The target is a thioredoxin domain-containing protein from Cystobacterineae.

Target sequence: MPLRRDIPLFQLATEDGHERGTRKAWQRREMVVALLHANCEDCQRLHAELEALAPGWHEEEVEAFTVMMPGQPGEPVLPGALKDEQGTVTWKLSECFGRVPGTAVVAVASRFGELYGVVEVHGQPTARVLAEALEWLDLAQRQCGECSAPLWD

Starting nanobody, numbered sequentially along the chain: QVQLVESGGGLVQAGGSLRLSCAASGATFRDLITTWFRQAPGKEREFVAAVLRNTDITTYLPSVKGRFTISRDNAKNTVYLQMSSLKPEDTAVYYCGGSKTDSISNPAAFDYWGQGTQVTVSS

Computed backbone of the complex, before any changes:
Amino acid sequence: MPLRRDIPLFQLATEDGHERGTRKAWQRREMVVALLHANCEDCQRLHAELEALAPGWHEEEVEAFTVMMPGQPGEPVLPGALKDEQGTVTWKLSECFGRVPGTAVVAVASRFGELYGVVEVHGQPTARVLAEALEWLDLAQRQCGECSAPLWD
Amino acid sequence: QVQLVESGGGLVQAGGSLRLSCAASGATFRDLITTWFRQAPGKEREFVAAVLRNTDITTYLPSVKGRFTISRDNAKNTVYLQMSSLKPEDTAVYYCGGSKTDSISNPAAFDYWGQGTQVTVSS
Repeated sequence: MPLRRDIPLFQLATEDGHERGTRKAWQRREMVVALLHANCEDCQRLHAELEALAPGWHEEEVEAFTVMMPGQPGEPVLPGALKDEQGTVTWKLSECFGRVPGTAVVAVASRFGELYGVVEVHGQPTARVLAEALEWLDLAQRQCGECSAPLWD
Repeated sequence: QVQLVESGGGLVQAGGSLRLSCAASGATFRDLITTWFRQAPGKEREFVAAVLRNTDITTYLPSVKGRFTISRDNAKNTVYLQMSSLKPEDTAVYYCGGSKTDSISNPAAFDYWGQGTQVTVSS
């Protein structure tokens, strides 16, 4: 069941300048949105897991976004993550997720932006975070994929 | 010296079933996260299903959920992938991986690998 909230649209760039955003996933792909700290072992581990899943997820009509929350100068970078230097996207996402800004989470939304689930990164093993997120993803895809997918080749 | 050995692959018609097995020696599956990966020609190795260590918690690639079931038999030190309603897009070499750490999908974090078993689904 959706949480009766829509995730905000956003467009951000990676460290090397490649831009990605939710608009290209809109109506096409379920979205997994991770809001993570760069200088945090749990977040680094989770990001590596999501990066390993992402190529196969394109075949499953899923798009993954790692939003790297604002940090201190000189902190490490999550490779391939989207930088939110001003914190604007972090604030909007945290509000949507019902969390204090700075709380690391993985959220799942339908291809129409409907929020299905939010899983906190800290306080449990990374494998448990992913397992729960994947359960939300399965639910989101079952609810939307049959109703909205075009039947064309 | 840990060995993982996959078996049970083969040729099957679409809609059919296969059960893959991954037997371990030198390690105990109860203490590992065990993940089945697959790799189709020209594609990267992708996550299919995992069973978490010391639990009955399982997780799946969305397109296989409901068709595939991963399970662990601790008495036989064997992990299974029961595959049903097979489709041609399931054609791949299936690999069993074991992780001592907190990883389900990142191949670089897996400590043990089997040699792979071929699954071919004809239309």

All structures and binding outcomes described here were computed, and none was measured in an experiment.

The first variant was I57V/S103D/N106R. In the nanobody, Ile57 of CDR2 lay against target Arg128, while Ser103 and the backbone of Asn106, both in CDR3, hydrogen-bonded to target Glu49. The variant came out far behind the starting design in the prediction, with no reliable binding pose. Asp103 may have been repelled by the similarly charged Glu49, although its effect was not isolated.

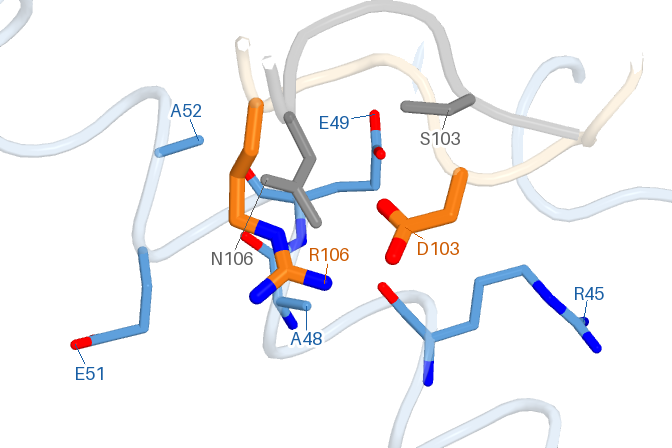
N106R and S103D laid onto the earlier pose near target Arg45, Glu49 and Ala52, with old side chains gray, new ones orange and target residues blue. In every panel, a dashed line is a polar contact in that particular model; only those that persist from model to model count as bonds in the text.

I57P/D102S/N106V changed binder positions 57 and 106 again, along with Asp102 of CDR3. This aspartate touched target Pro125, Thr126 and Ala127, hydrogen-bonding to the Thr126 side chain and the backbones of Thr126 and Ala127. The predicted loss was large, and the complex could not be modelled with confidence. An aspartate suits the exposed backbone NH groups at the start of a helix, and serine may have been a poor substitute.

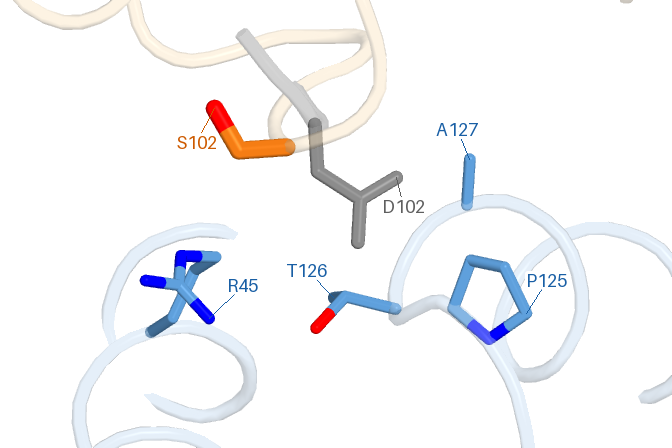
D102S beside target Arg45, Pro125, Thr126 and Ala127.

I57W alone put a large aromatic ring in place of the binder isoleucine resting on target Arg128. It was predicted to impair binding. Trp57 still lay against Arg128, so the contacts did not explain the decline.

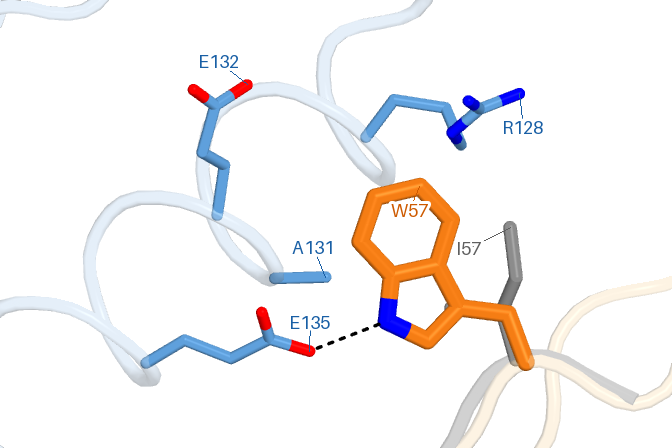
I57W near target Arg128, Ala131 and Glu135.

I57D/S105M/N106H altered the binder's contacts with target Arg128 and Glu49. Ser105 of CDR3 had hydrogen-bonded to Glu49 through both backbone and side chain, and touched target Leu53. The combination was predicted to be severely damaging and gave no dependable pose. Methionine may have been too long to fit against this helix, though either other mutation could have contributed.

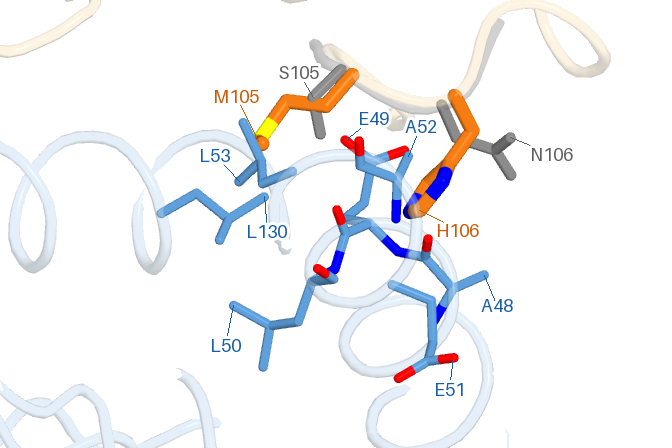
S105M and N106H laid onto the earlier pose near target Glu49, Ala52 and Leu53.

T101G removed the side chain of a CDR3 threonine that had no steady contact with the target. It was predicted to improve binding, and this variant became the best design so far. Gly101 made no lasting contact either, but its neighbor Asp102 now packed against target Arg45 instead of Ala127. The flexibility of glycine may have let the loop bring this acidic residue closer to the positively charged arginine.

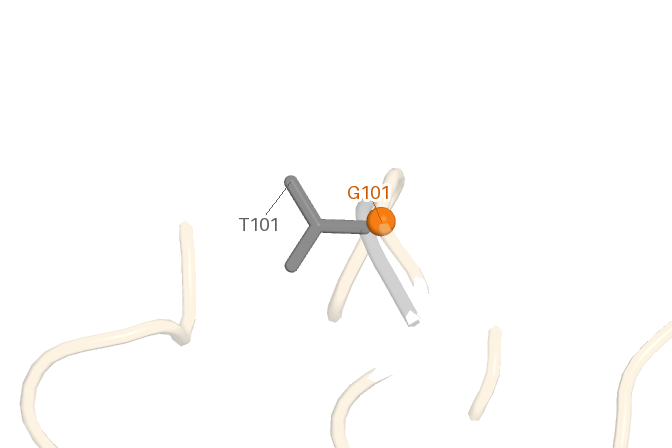
T101G, with no target residue close enough to be drawn.

On that background, L52E introduced a charge into CDR2, where the leucine had covered target Ala127 and Arg128. Predicted binding diminished sharply. Glu52 formed a salt bridge with Arg128 but lost the leucine's packing, which suggested that nonpolar contact was worth more here than an ion pair.

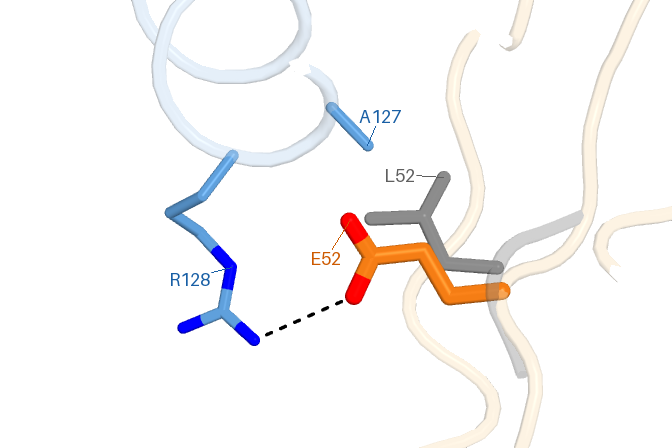
L52E beside target Ala127 and Arg128.

T55S/T58S/S105A trimmed three binder side chains. In CDR2, Thr55 had no stable target contact and Thr58 only grazed target Glu135, while Ser105 of CDR3 engaged target Glu49 and Leu53. The variant came out ahead in the prediction and became the best design so far. Ser55 brushed Arg128, and Ser58 had no steady partner. Ala105 kept the backbone hydrogen bond to Glu49 and the packing on Leu53, so the serine hydroxyl appeared dispensable, although no single mutation could be credited.

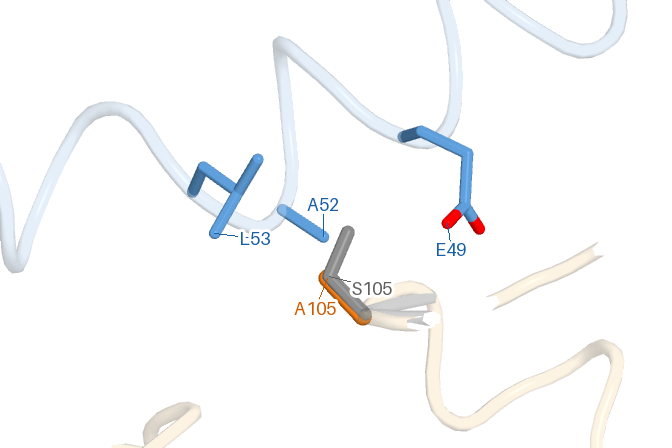
S105A beside target Glu49, Ala52 and Leu53.

Next came T59Y/D102P/S103R. Thr59 of CDR2 sat against target Ala131 and Leu134, binder Asp102 by now formed a salt bridge with target Arg45 alongside its hydrogen bonds, and Ser103 bonded to target Glu49. A large predicted loss followed, with no credible pose. Proline could not have reproduced the aspartate's polar contacts, and both larger residues may have crowded the interface.

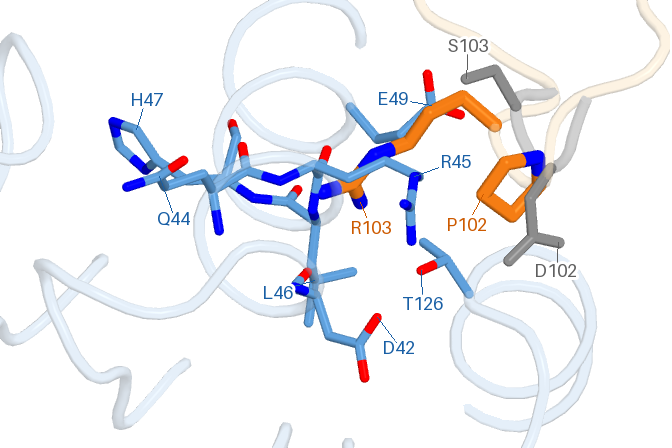
D102P and S103R laid onto the earlier pose near target Arg45, Glu49 and Thr126.

D102E/S103R/I104N rewrote a continuous stretch of CDR3. Beyond the polar contacts of Asp102 and Ser103, Ile104 had packed against target Ala127 and Leu130 while its backbone bonded to target Glu49. These mutations were predicted to impair binding greatly, and the nanobody could not be placed reliably. One plausible cause was the polar asparagine facing a hydrophobic patch.

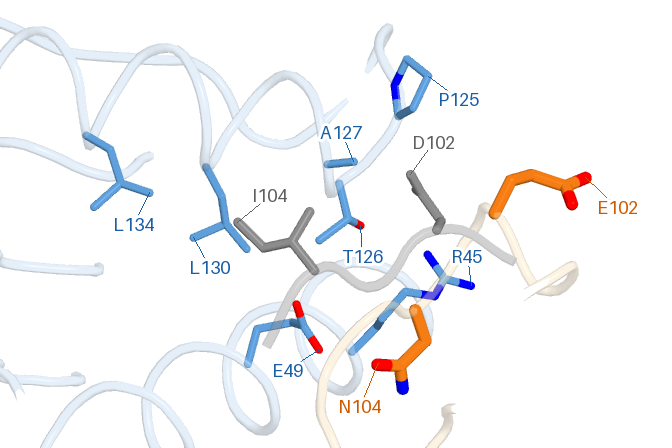
D102E and I104N laid onto the earlier pose near target Arg45, Ala127 and Leu130.

L52F/S103A/P107F replaced the binder leucine on target Ala127 and Arg128, the serine bonded to target Glu49, and a CDR3 proline that lightly touched target Ala52. The variant fell far behind in the prediction. Phe52 lay on Ala127 and Ala131, Ala103 lost the hydrogen bond, and Phe107 found no steady partner. Binder Ile57 also left Arg128, and framework contacts with target Glu60 rearranged, suggesting that the whole nanobody had shifted.

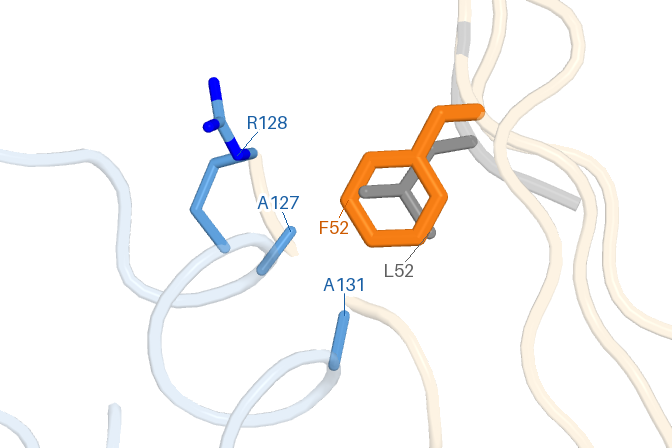
L52F near target Ala127, Arg128 and Ala131.

L52P changed only the CDR2 leucine covering target Ala127 and Arg128. It was predicted to be highly damaging. Pro52 made no consistent target contact, and framework Leu61 lost its hold on target Glu60, although Ser63 gained packing there. As with glutamate, losing the leucine's nonpolar contact was a likely cause, and proline may also have distorted the backbone.

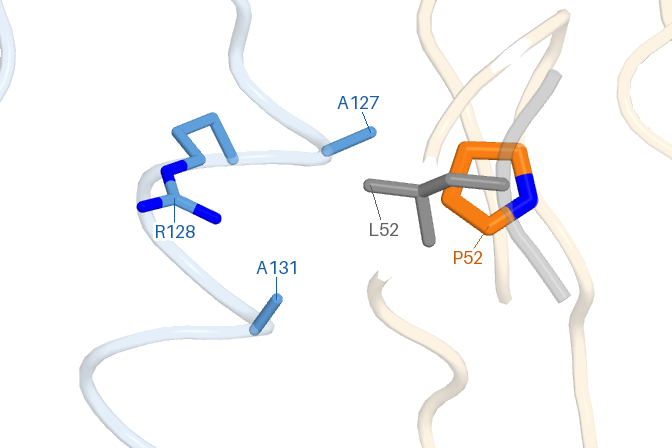
L52P near target Ala127, Arg128 and Ala131.

F29L/S99V/I104L changed Phe29 of CDR1 and Ser99 of CDR3, neither in steady contact with the target, together with the isoleucine on target Ala127 and Leu130. This set was predicted to boost binding and was carried forward in the best design so far. Leu104 kept the same packing partners and the backbone bond to target Glu49, while Leu29 and Val99 stayed out of regular contact. A subtly better fit or steadier loops was possible, but the contacts offered no explanation.

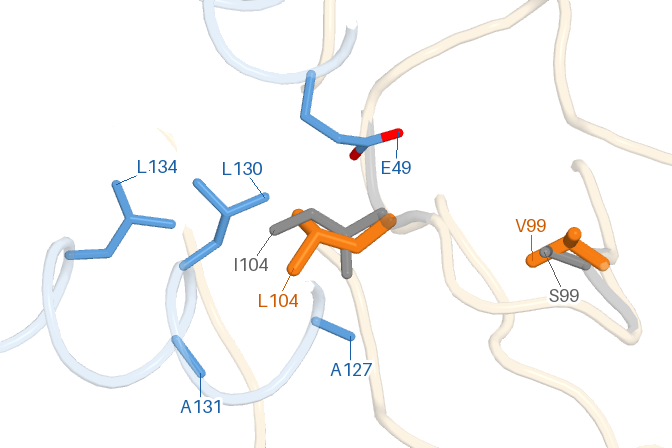
I104L and S99V, shown with target Glu49, Ala127, Leu130 and Leu134.

D102E/A105V/N106R lengthened the binder aspartate bound to target Arg45, Thr126 and Ala127, and enlarged two CDR3 residues whose backbones bonded to target Glu49. The result was a large predicted loss. Val105 added packing on Glu49 and Leu130, and Arg106 traded its backbone bond for a salt bridge with Glu49. Glu102, however, lost Arg45 and Thr126, while framework Phe47 and Leu61 lost their contacts with target Leu53 and Glu60. The longer side chains probably displaced the nanobody, costing more than their new contacts supplied.

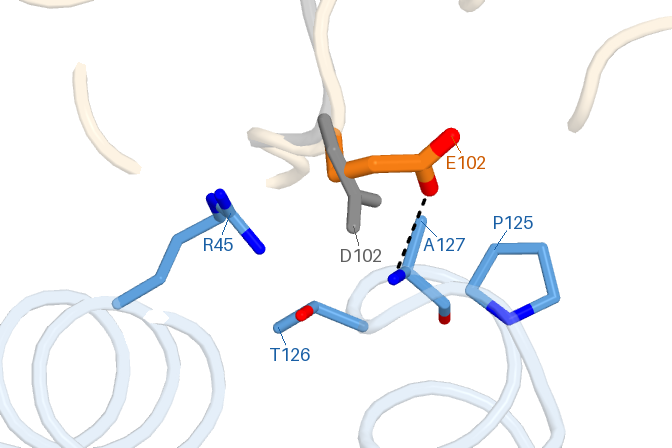
D102E beside target Arg45, Pro125, Thr126 and Ala127.

S103R/L104Y/A105M enlarged three consecutive CDR3 residues, which all hydrogen-bonded to target Glu49 and between them covered target Leu53, Ala127 and Leu130. The variant was predicted to diminish binding drastically, and its pose was uncertain. The space between the target's helices probably could not accommodate so much added bulk.

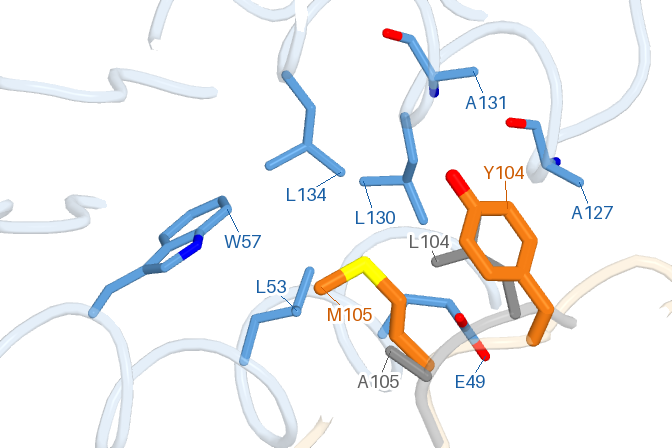
L104Y and A105M laid onto the earlier pose near target Glu49, Leu53 and Leu130.

I57D/T59Y/A105H replaced the binder residues resting on target Arg128, on Ala131 and Leu134, and on Leu53, respectively. It came out far behind in the prediction, without a trustworthy pose. Tyrosine and histidine may have been too large for sites occupied by small residues, although neither was tested alone.

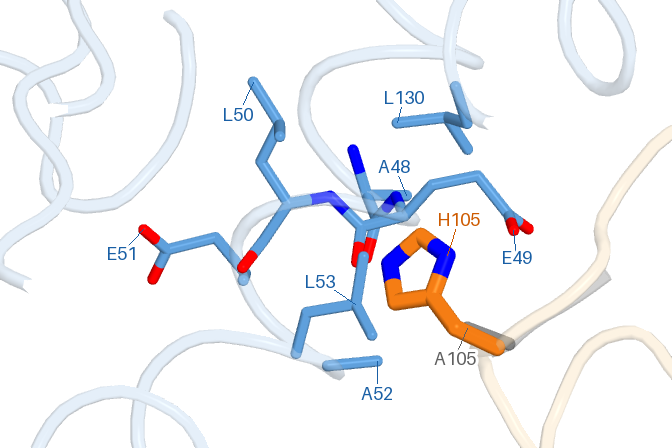
A105H laid onto the earlier pose near target Glu49, Leu53 and Leu130.

I57V by itself shortened the CDR2 side chain lying on target Arg128. It was predicted to be tolerated, with essentially no change in binding, and Ile57 was retained. Val57 left Arg128 and only skimmed target Ala131. That arginine contact therefore seemed to contribute little, hinting that the first variant had suffered mainly from its CDR3 mutations.

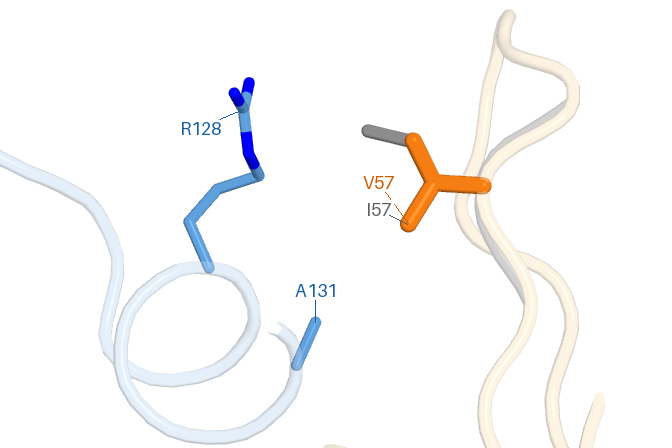
I57V near target Arg128 and Ala131.

The best design overall carried F29L/T55S/T58S/S99V/T101G/I104L/S105A. Its interface was modelled with confidence, and it came out far ahead of the starting nanobody in predicted binding.

Final sequence: QVQLVESGGGLVQAGGSLRLSCAASGATLRDLITTWFRQAPGKEREFVAAVLRNSDISTYLPSVKGRFTISRDNAKNTVYLQMSSLKPEDTAVYYCGGVKGDSLANPAAFDYWGQGTQVTVSS

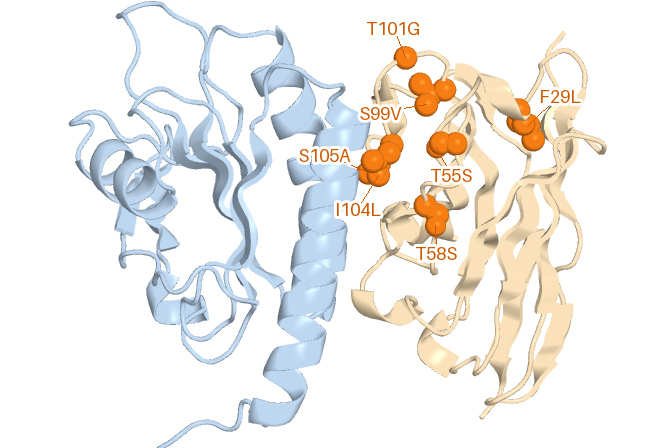
The final complex, with the target pale blue, the binder pale orange and side chains that differ from the start as orange spheres.

Against this target, the predictions favored a closely fitted CDR3. Binder Asp102 supplied a short acidic side chain for target Arg45 and the helix beginning at Thr126. Target Glu49 was held by the hydroxyl of binder Ser103 and the backbone of residues 104 to 106. An aliphatic residue at 104 suited target Ala127 and Leu130, a small one at 105 suited target Leu53, and glycine was favored at 101.

In CDR2, the predictions favored leucine at 52 against target Ala127 and Arg128, and isoleucine or valine at 57, with Thr59 retained against target Ala131 and Leu134. The framework, never mutated, completed the modelled interface: Phe47 lay on target Leu53, Leu61, Pro62 and Ser63 met target Glu60, and Lys65 paired with target Glu135 and Asp138.

The clearest mutations to avoid were glutamate or proline at binder position 52 and tryptophan at 57. Replacing Asp102, Ser103 or Asn106, or adding bulk at 59, 104 or 105, also accompanied large predicted losses, though only in combinations. Overall, the predictions favored small changes that preserved packing and hydrogen bonds over new salt bridges formed at their expense.